# Mutations in a nanobody directed at DNA polymerase III subunit chi

The nanobody covers a surface of DNA polymerase III subunit chi, from Paracoccaceae, made up of a helix, the loop that follows it, a short strand and a further loop. Exposed aromatic side chains lie here beside acidic ones.

Target sequence: MGVLRFYHLTRAPVEQTLPKLLRRALDAGMRVQMRCSTAERAAWFDQKLWFGSDDPFLPHGVAGGEHDALQPILLDPEDRLHAGIDCLMCLEGAPVSPEDVAQLDRTFIFFDGHDADALAHARGQWKVLTGAGLGAEYWSEASGRWAMERSVPAADQRA

Starting nanobody sequence: QVQLQESGGGLVQAGGSLRLSCVASGRSISNDISVWFRQAPGKERKFVAAILDDEIKYAESVKGRFTISRDNAKNTVHLQMNSLKPEDTAVYYCHSRKIGGAPEYWGKGTQVTVSS

Predicted complex (target, then binder):
Amino acid sequence: MGVLRFYHLTRAPVEQTLPKLLRRALDAGMRVQMRCSTAERAAWFDQKLWFGSDDPFLPHGVAGGEHDALQPILLDPEDRLHAGIDCLMCLEGAPVSPEDVAQLDRTFIFFDGHDADALAHARGQWKVLTGAGLGAEYWSEASGRWAMERSVPAADQRA
Amino acid sequence: QVQLQESGGGLVQAGGSLRLSCVASGRSISNDISVWFRQAPGKERKFVAAILDDEIKYAESVKGRFTISRDNAKNTVHLQMNSLKPEDTAVYYCHSRKIGGAPEYWGKGTQVTVSS
Repeated sequence: MGVLRFYHLTRAPVEQTLPKLLRRALDAGMRVQMRCSTAERAAWFDQKLWFGSDDPFLPHGVAGGEHDALQPILLDPEDRLHAGIDCLMCLEGAPVSPEDVAQLDRTFIFFDGHDADALAHARGQWKVLTGAGLGAEYWSEASGRWAMERSVPAADQRA
Repeated sequence: QVQLQESGGGLVQAGGSLRLSCVASGRSISNDISVWFRQAPGKERKFVAAILDDEIKYAESVKGRFTISRDNAKNTVHLQMNSLKPEDTAVYYCHSRKIGGAPEYWGKGTQVTVSS
């Protein structure tokens, strides 16, 4: 059963949280798509993956290149799901459909806890996705570390 | 027509040094990410170093031994390779790409062979 997880960011910006999650997904043999809100934001995350931390290089590309199918991490500002993706990481309000989640082992939605519009958008995404019968986990750093604060089982699960 | 031309490869003894150059023609690389990759026989192409303006990243295996630099006036990126080891033996490829996607370009590679 796939995992749908909402990450409520409060202590660090998403580009500081992403490298560990990306490394863990790659170590598990997963191909990752990072869905970005705009081409400009995809470019910004592309630069951050190259230069934004001291972590080891994370092999990645931006969709529309000659070698999209070979990229272990694929950034895409378009509302599409590439073939062979195991994990979708949705950034800064990028859209996610129930059909996306149903196809994937992992779907992570990140949102800025200090931005009222981002919070409202994430709440709307939660309602749509769980209303479609998907289970979901809500994660935060309220306790001082990342921990699951709430979950809803999939509608087909034993209540 | 955009071309990347690597030079400076060759045979060198362990502990020696080589300086690779990649000259771009047909477009300016001053706003690109310039990257060196290498590919040993029978292995996947692997990241070596990248530069964009004053931001630089190295693979752990080469940190402290290799230095990437770029001369925008000559439209050239360099890789200074010091303290070479036999495991550095590979074809070294220059790669240039626009931040955020296409276009991207590859050179044909230059062979570096480090004898023990």

The target's helix carries Asp46, Gln47, Trp50 and Phe51, the following loop Asp55 and Phe57, and the strand Val62. Numbering is sequential along each chain and follows no antibody scheme. All structures and binding effects below are computed estimates, still to be confirmed by experiment.

## 1. Position 97

The first variant has methionine in place of Arg97, a CDR3 residue that forms a salt bridge with the target's Asp46. If this mutation is adopted, the starting design is predicted to remain by far the better binder. The variant has no reliably modelled binding mode. Methionine is long but uncharged, so loss of the ion pair is the likely cause.

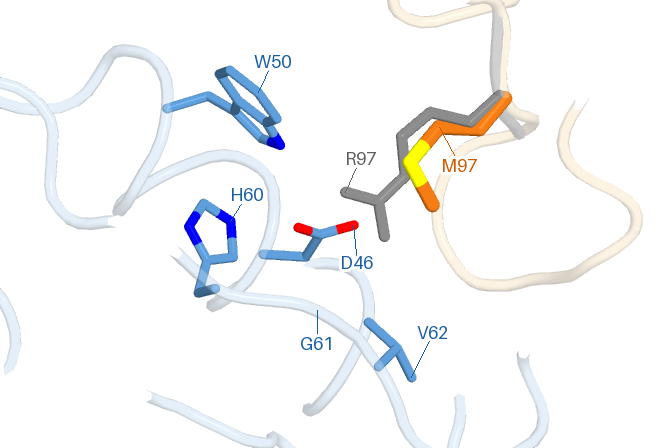
Methionine (orange) in place of Arg97 (gray), overlaid on the earlier pose, with target residues including Asp46 and Trp50 in blue. These views use one predicted model apiece and draw its polar contacts as dashes; the text counts only contacts that most of the models share.

## 2. Positions 57 and 99

This variant combines phenylalanine in place of Lys57 (CDR2) with valine in place of Ile99 (CDR3). The lysine lies against the target's Phe51 and Phe57 and hydrogen bonds to its Asp55 backbone, while the isoleucine rests on target Asp46 and Gln47. Carrying both mutations, the modelled complex appears far less stable than the starting one. Its geometry is uncertain. Phenylalanine cannot donate the hydrogen bond and valine offers less surface, but their effects cannot be separated.

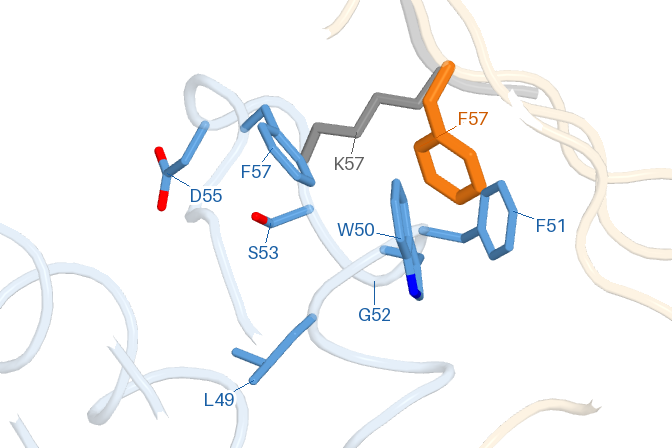
Phenylalanine in place of Lys57, superposed on the earlier pose near target Phe51, Asp55 and Phe57.

## 3. Position 100

Tyrosine is placed at Gly100 in CDR3, whose backbone hydrogen bonds to the target's Asp46. Predicted affinity after this mutation stands far below that of the starting design. No dependable pose emerges. Glycine can adopt backbone angles unfavorable to other residues, and the loop may rely on that freedom.

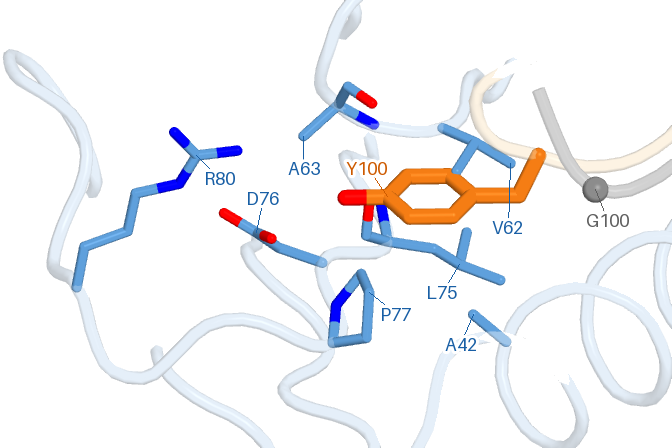
Tyrosine in place of Gly100, overlaid on the earlier pose near target Ala42, Val62, Leu75 and Pro77.

## 4. Positions 55 and 56

CDR2 receives methionine in place of Glu55 and threonine in place of Ile56. The glutamate hydrogen bonds to the target's Gln47 and lies against its Phe51, which the isoleucine only grazes. With these mutations in place, the starting design is predicted to be outperformed by a wide margin, and both are carried forward.

Met55 packs against target Gln47 and Phe51, while Thr56 remains peripheral. In CDR3, Ala102 gains contact with target Gly64, and Glu104 a hydrogen bond to target Gln71. Removing a negative charge near an acidic target loop may help, although neither mutation can be credited alone.

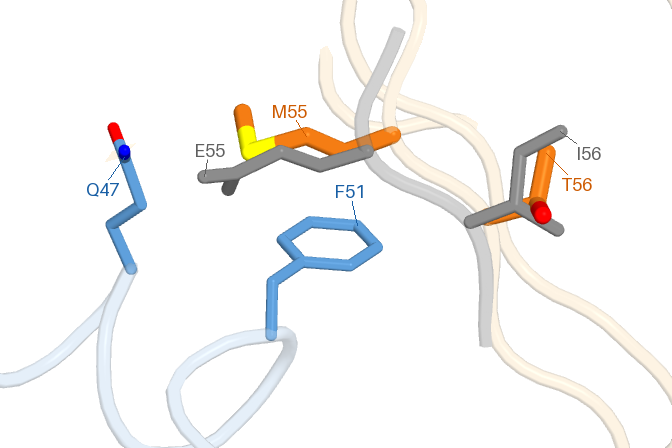
Methionine in place of Glu55 and threonine in place of Ile56, with target Gln47 and Phe51.

## 5. Positions 33 and 57

Here valine in place of Ile33 (CDR1) accompanies tyrosine in place of Lys57. Ile33 sits on the target's Trp50 and Phe51. Lys57 now hydrogen bonds to the backbone of target Trp50, Ser53 and Asp55, and still touches Phe51 and Phe57. The predicted complex appears far less stable than that of the best design so far, variant 4. The nanobody cannot be placed with confidence. Reduced aromatic coverage, lost hydrogen bonds or both could be responsible.

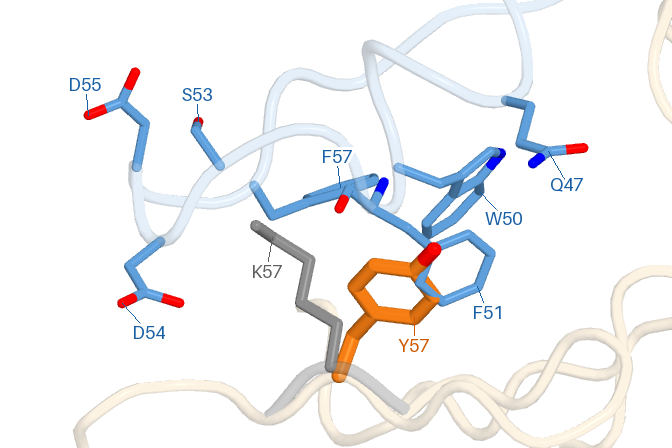
Tyrosine in place of Lys57, superposed on the earlier pose near target Trp50, Ser53 and Asp55.

## 6. Position 100

This variant has lysine in place of Gly100, the backbone partner of target Asp46. Its computed affinity stands far below that of the best design so far. The binding mode is unresolved. A positive charge might seem suited to this acidic neighborhood, but it apparently does not make up for losing glycine.

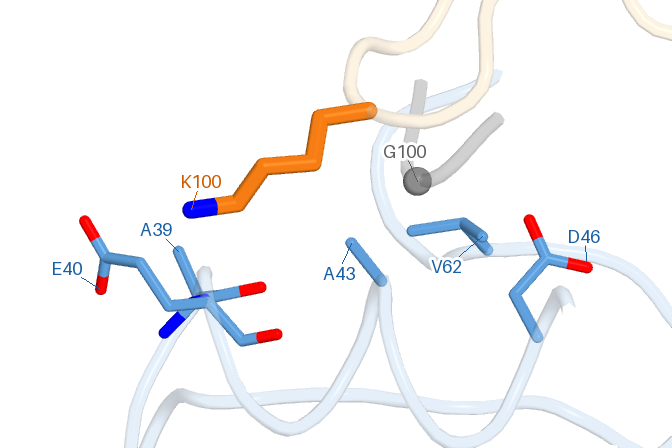
Lysine in place of Gly100, overlaid on the earlier pose near target Glu40, Ala43 and Asp46.

## 7. Position 100

Phenylalanine is tested in place of Gly100, again at the backbone contact with target Asp46. If it is introduced, the best design so far is expected to be much the stronger binder. The modelled arrangement is unreliable. The similar result with tyrosine suggests that the hydroxyl group was not the difficulty there.

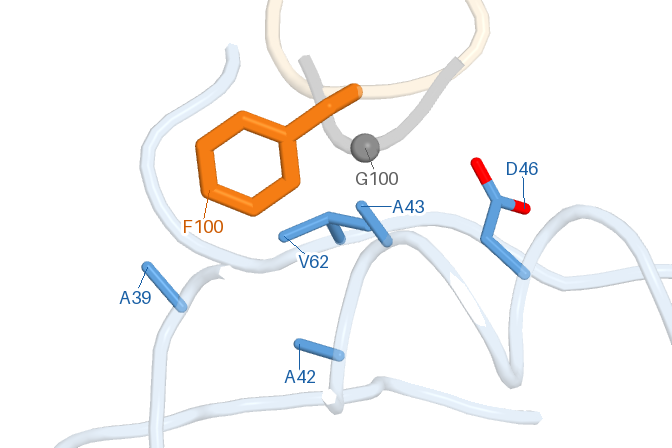
Phenylalanine in place of Gly100, with target Ala39, Ala42, Ala43, Asp46 and Val62.

## 8. Position 102

The next mutation is leucine in place of Ala102, which rests on the target's Gly64 from CDR3. Carrying it, the modelled complex appears far less stable than that of the best design so far. Leucine reaches both Gly64 and Gly65, but the hydrogen bond from the nanobody's Glu104 to target Gln71 disappears. This glycine-rich stretch offers little hydrophobic surface, and the extra bulk may displace the end of CDR3.

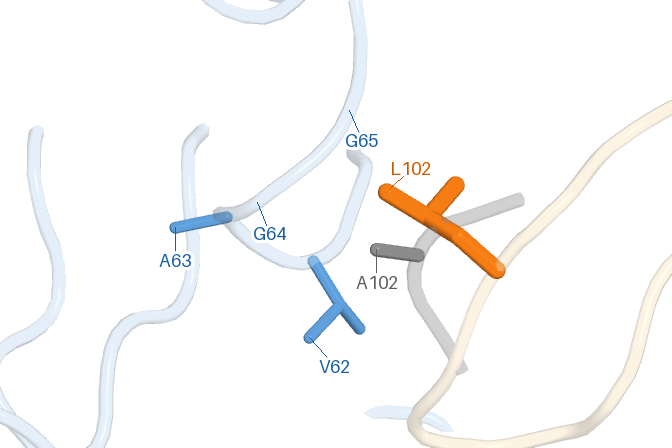
Leucine in place of Ala102, beside target Val62, Ala63, Gly64 and Gly65.

## 9. Position 57

Tyrosine in place of Lys57 is now examined alone, replacing the side chain that bonds to the backbone of target Trp50, Ser53 and Asp55. Predicted affinity stands far below that of the best design so far. No trustworthy pose results. This mutation is thus sufficient for a loss like that of variant 5, leaving the effect of Val33 unknown. Lysine's ammonium group can serve several carbonyl oxygens at once, which an aromatic side chain probably cannot reproduce.

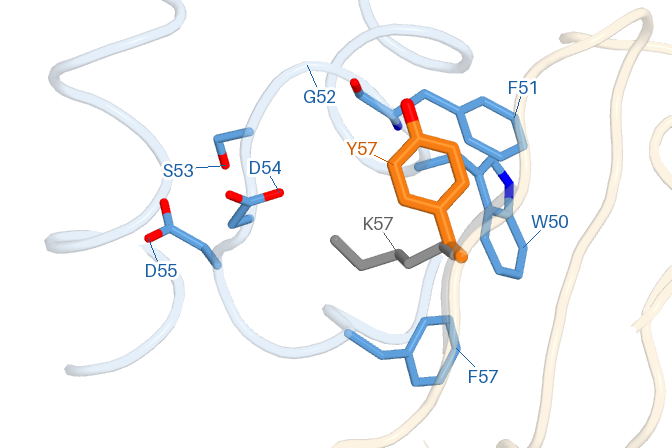
Tyrosine in place of Lys57, laid over the earlier pose near target Trp50, Phe51, Ser53 and Asp55.

## 10. Positions 51 and 100

This variant pairs tyrosine in place of Ile51 (CDR2) with methionine in place of Gly100. The isoleucine only brushes target Phe51, while the glycine bonds to target Asp46. Should both go ahead, the best design so far is predicted to bind far better. The variant's placement is uncertain. The result resembles the other Gly100 replacements, so it says little about Tyr51.

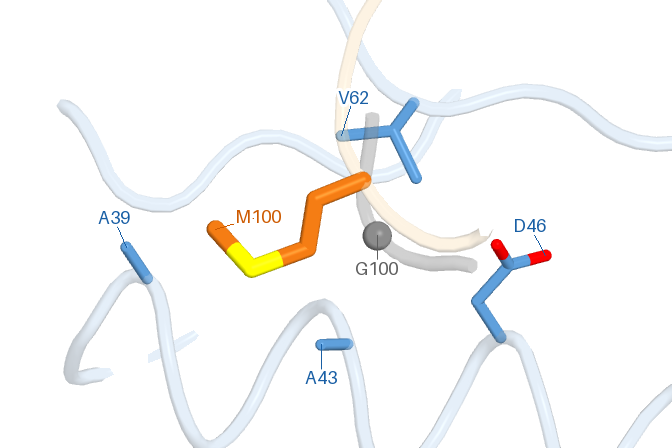
Methionine in place of Gly100, with target Ala39, Ala43, Asp46 and Val62.

## 11. Position 101

CDR3 receives glutamate in place of Gly101, which has marginal contact with the target's Val62. The computed complex appears more stable than that of the best design so far, and Glu101 is carried forward. The glutamate also just skims Val62, and the nanobody's Ala50 loses contact with target Phe51. These contacts do not explain the gain.

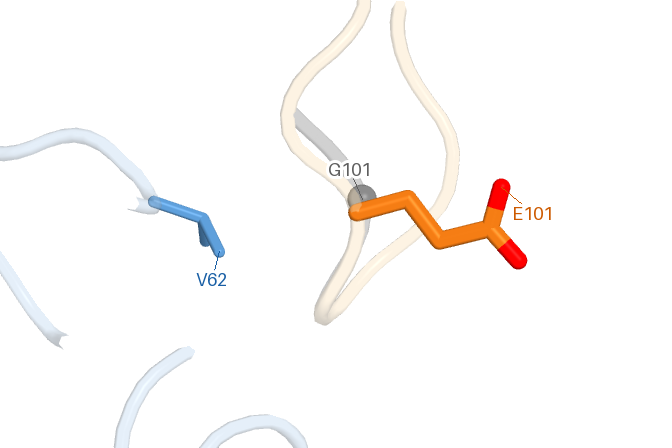
Glutamate in place of Gly101, next to target Val62.

## 12. Position 55

This variant has glutamine in place of Met55, which lies against target Gln47 and Phe51. Expected affinity stands about level with that of the best design so far, now variant 11, and methionine is retained. Glutamine keeps only the Phe51 contact. A neutral polar side chain seems adequate here, and packing against Gln47 dispensable.

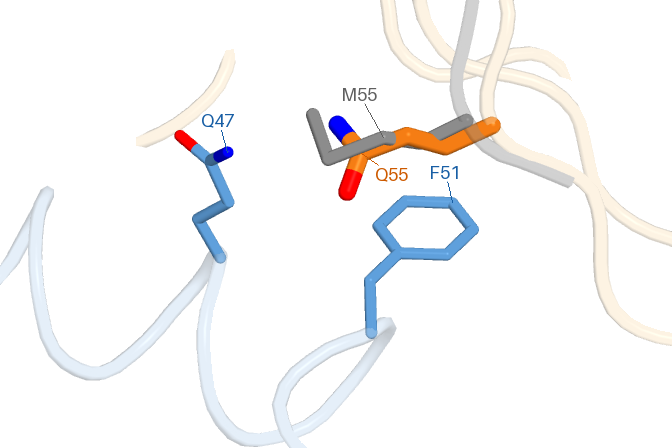
Glutamine in place of Met55, with target Gln47 and Phe51.

## 13. Position 100

The mutation is asparagine in place of Gly100, whose main chain bonds to target Asp46. If it is made, the best design so far is predicted to remain much the better binder. Asparagine preserves that bond, adds another to the target's Ala39 backbone and touches Ala42 and Ala43. The nanobody's Ala50 regains target Phe51, while Ile99 loses target Gln47. Even this modest side chain may force the loop into a less favorable shape.

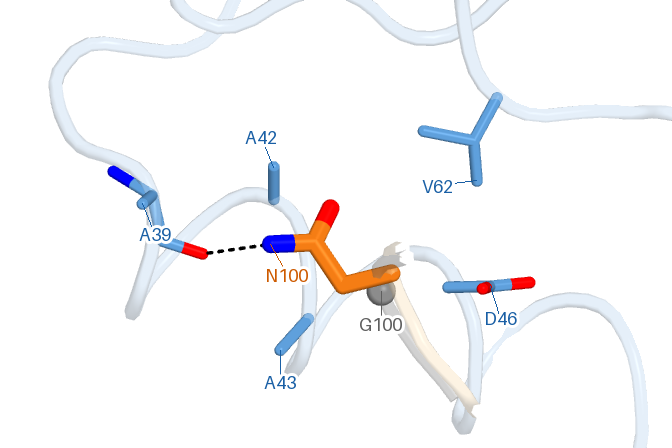
Asparagine in place of Gly100, with target Ala39, Ala42, Ala43 and Asp46.

## 14. Position 55

Valine is tested in place of Met55, at the contact with target Gln47 and Phe51. Carrying it, the modelled complex appears less stable than that of the best design so far. Valine touches only Phe51, a residue that the nanobody's Ala50 also regains. Glutamine gives up the Gln47 contact without penalty, so valine's branching next to the backbone is a more plausible cause.

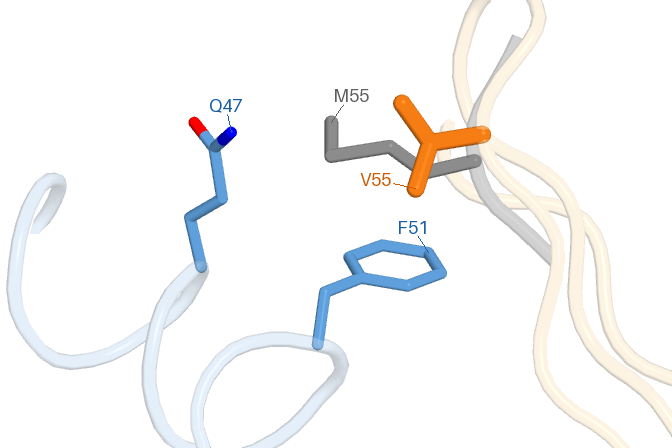
Valine in place of Met55, with target Gln47 and Phe51.

## 15. Position 100

This variant has leucine in place of Gly100, the residue bonded through its backbone to target Asp46. Predicted affinity stands far below that of the best design so far. The bond survives, and leucine nestles among target Ala39, Ala42, Ala43, Val62, Leu75 and Pro77. Target Phe51 gains the nanobody's Ala50 but loses its Ile33. The added hydrophobic contact brings no net benefit, which again points to a conformational need for glycine.

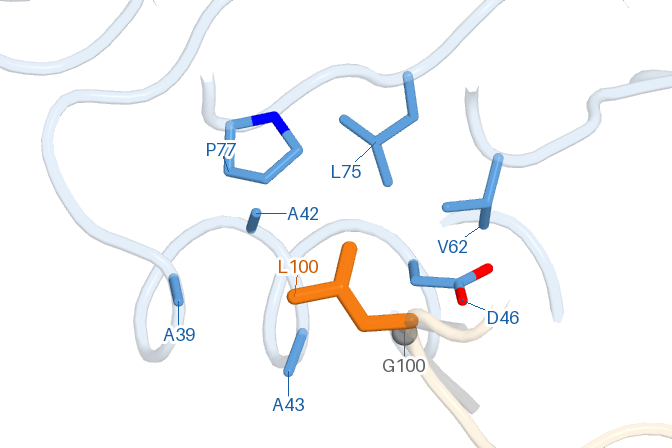
Leucine in place of Gly100, among target Ala39, Ala42, Ala43, Val62, Leu75 and Pro77.

## 16. Position 55

CDR2 receives asparagine in place of Met55, which covers target Gln47 and Phe51. With this mutation, the best design so far is predicted to be roughly matched, and methionine stays. Asparagine touches Phe51 alone. Its parity with methionine and glutamine suggests that neither length nor hydrophobicity is decisive here.

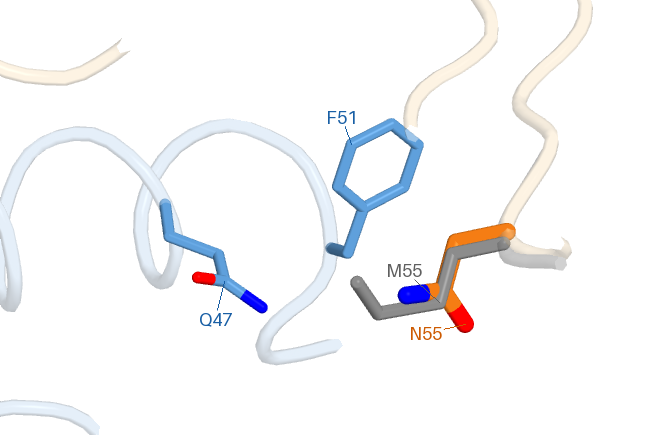
Asparagine in place of Met55, with target Gln47 and Phe51.

## 17. Positions 52 and 102

Alanine in place of Leu52 (CDR2) is combined with glycine in place of Ala102. The leucine packs against target Gln47 and Phe51, and Ala102 against target Gly64. The computed complex appears about as stable as that of the best design so far, and neither mutation is kept.

Ala52 retains Phe51, while Gly102 lightly skirts target Val62 through Gly65. The nanobody's Ala50 regains Phe51 and its Ile99 loses Gln47. Both positions seem to tolerate smaller residues, although opposing effects could be cancelling.

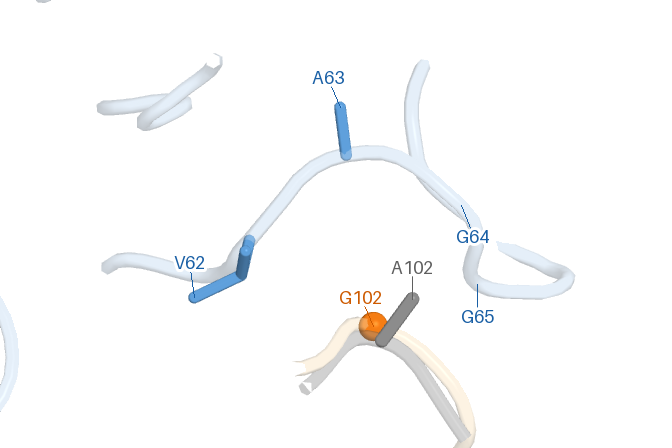
Glycine in place of Ala102, beside target Val62, Ala63, Gly64 and Gly65.

## 18. Positions 35 and 102

This variant has tyrosine in place of Val35 (CDR1), which touches target Trp50, and leucine in place of Ala102, which touches target Gly64. Modelled affinity stands far below that of the best design so far.

The nanobody shifts, leaving Tyr35 only grazing target Phe57 and His60, and Leu102 against Val62 and Gly64. Its Ile33, Phe37 and Phe47 lose target Phe51, Phe57 and Trp50, respectively, while its Arg45, Phe47 and Leu52 pick up target Leu70, Pro59 and Trp50. Tyrosine may crowd the aromatic patch, but Leu102 was already strongly unfavorable alone in variant 8.

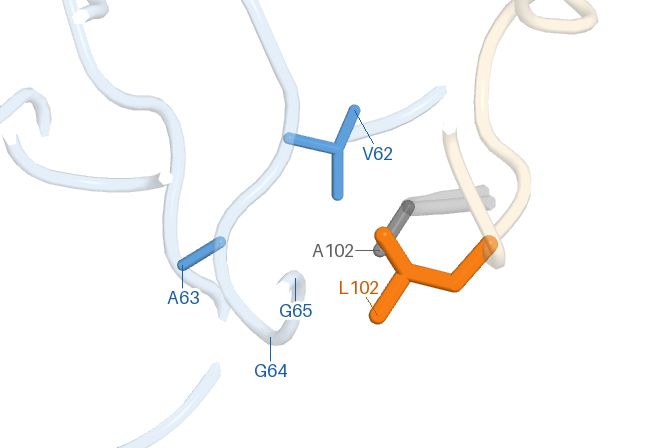
Leucine in place of Ala102, with target Val62, Ala63, Gly64 and Gly65.

## The resulting design and the target's preferences

The best design overall is variant 11, which carries Met55, Thr56 and Glu101. It has a confidently modelled interface and is predicted to bind far better than the starting nanobody.

Final nanobody sequence: QVQLQESGGGLVQAGGSLRLSCVASGRSISNDISVWFRQAPGKERKFVAAILDDMTKYAESVKGRFTISRDNAKNTVHLQMNSLKPEDTAVYYCHSRKIGEAPEYWGKGTQVTVSS

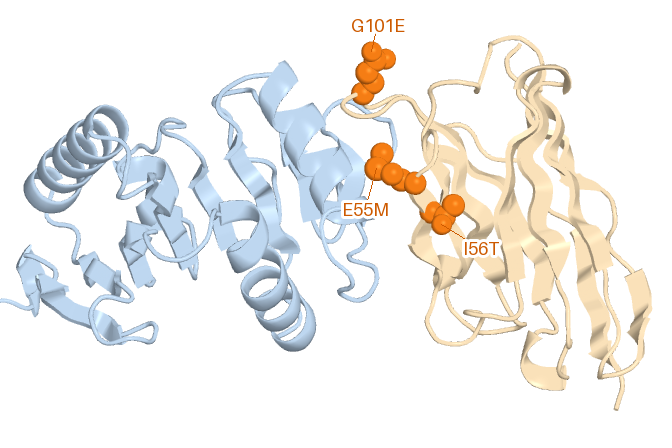
The final complex, with the target in pale blue, the nanobody in pale orange and the side chains that differ from the start as orange spheres.

The predictions favor a hydrophobic face over the target's Trp50, Phe51 and Phe57, supplied here by the nanobody's Ile33, Val35, Phe37, Phe47, Ala50 and Leu52. Around it they favor two positively charged anchors, with Arg97 pairing with target Asp46 and Lys57 bonding to the backbone of target Trp50, Ser53 and Asp55. In CDR3, Ile99 lies along the target helix, Gly100 bonds to Asp46, and a small residue at 102 leaves Glu104 able to reach target Gln71.

At nanobody position 55, neutral methionine, glutamine and asparagine do comparably well alongside Thr56, and glutamate is preferred to glycine at 101 for reasons that remain unclear. The predictions argue against removing the charge at 97, aromatic residues at 57, valine at 55, leucine at 102 and every tested replacement of Gly100, even those that add contacts.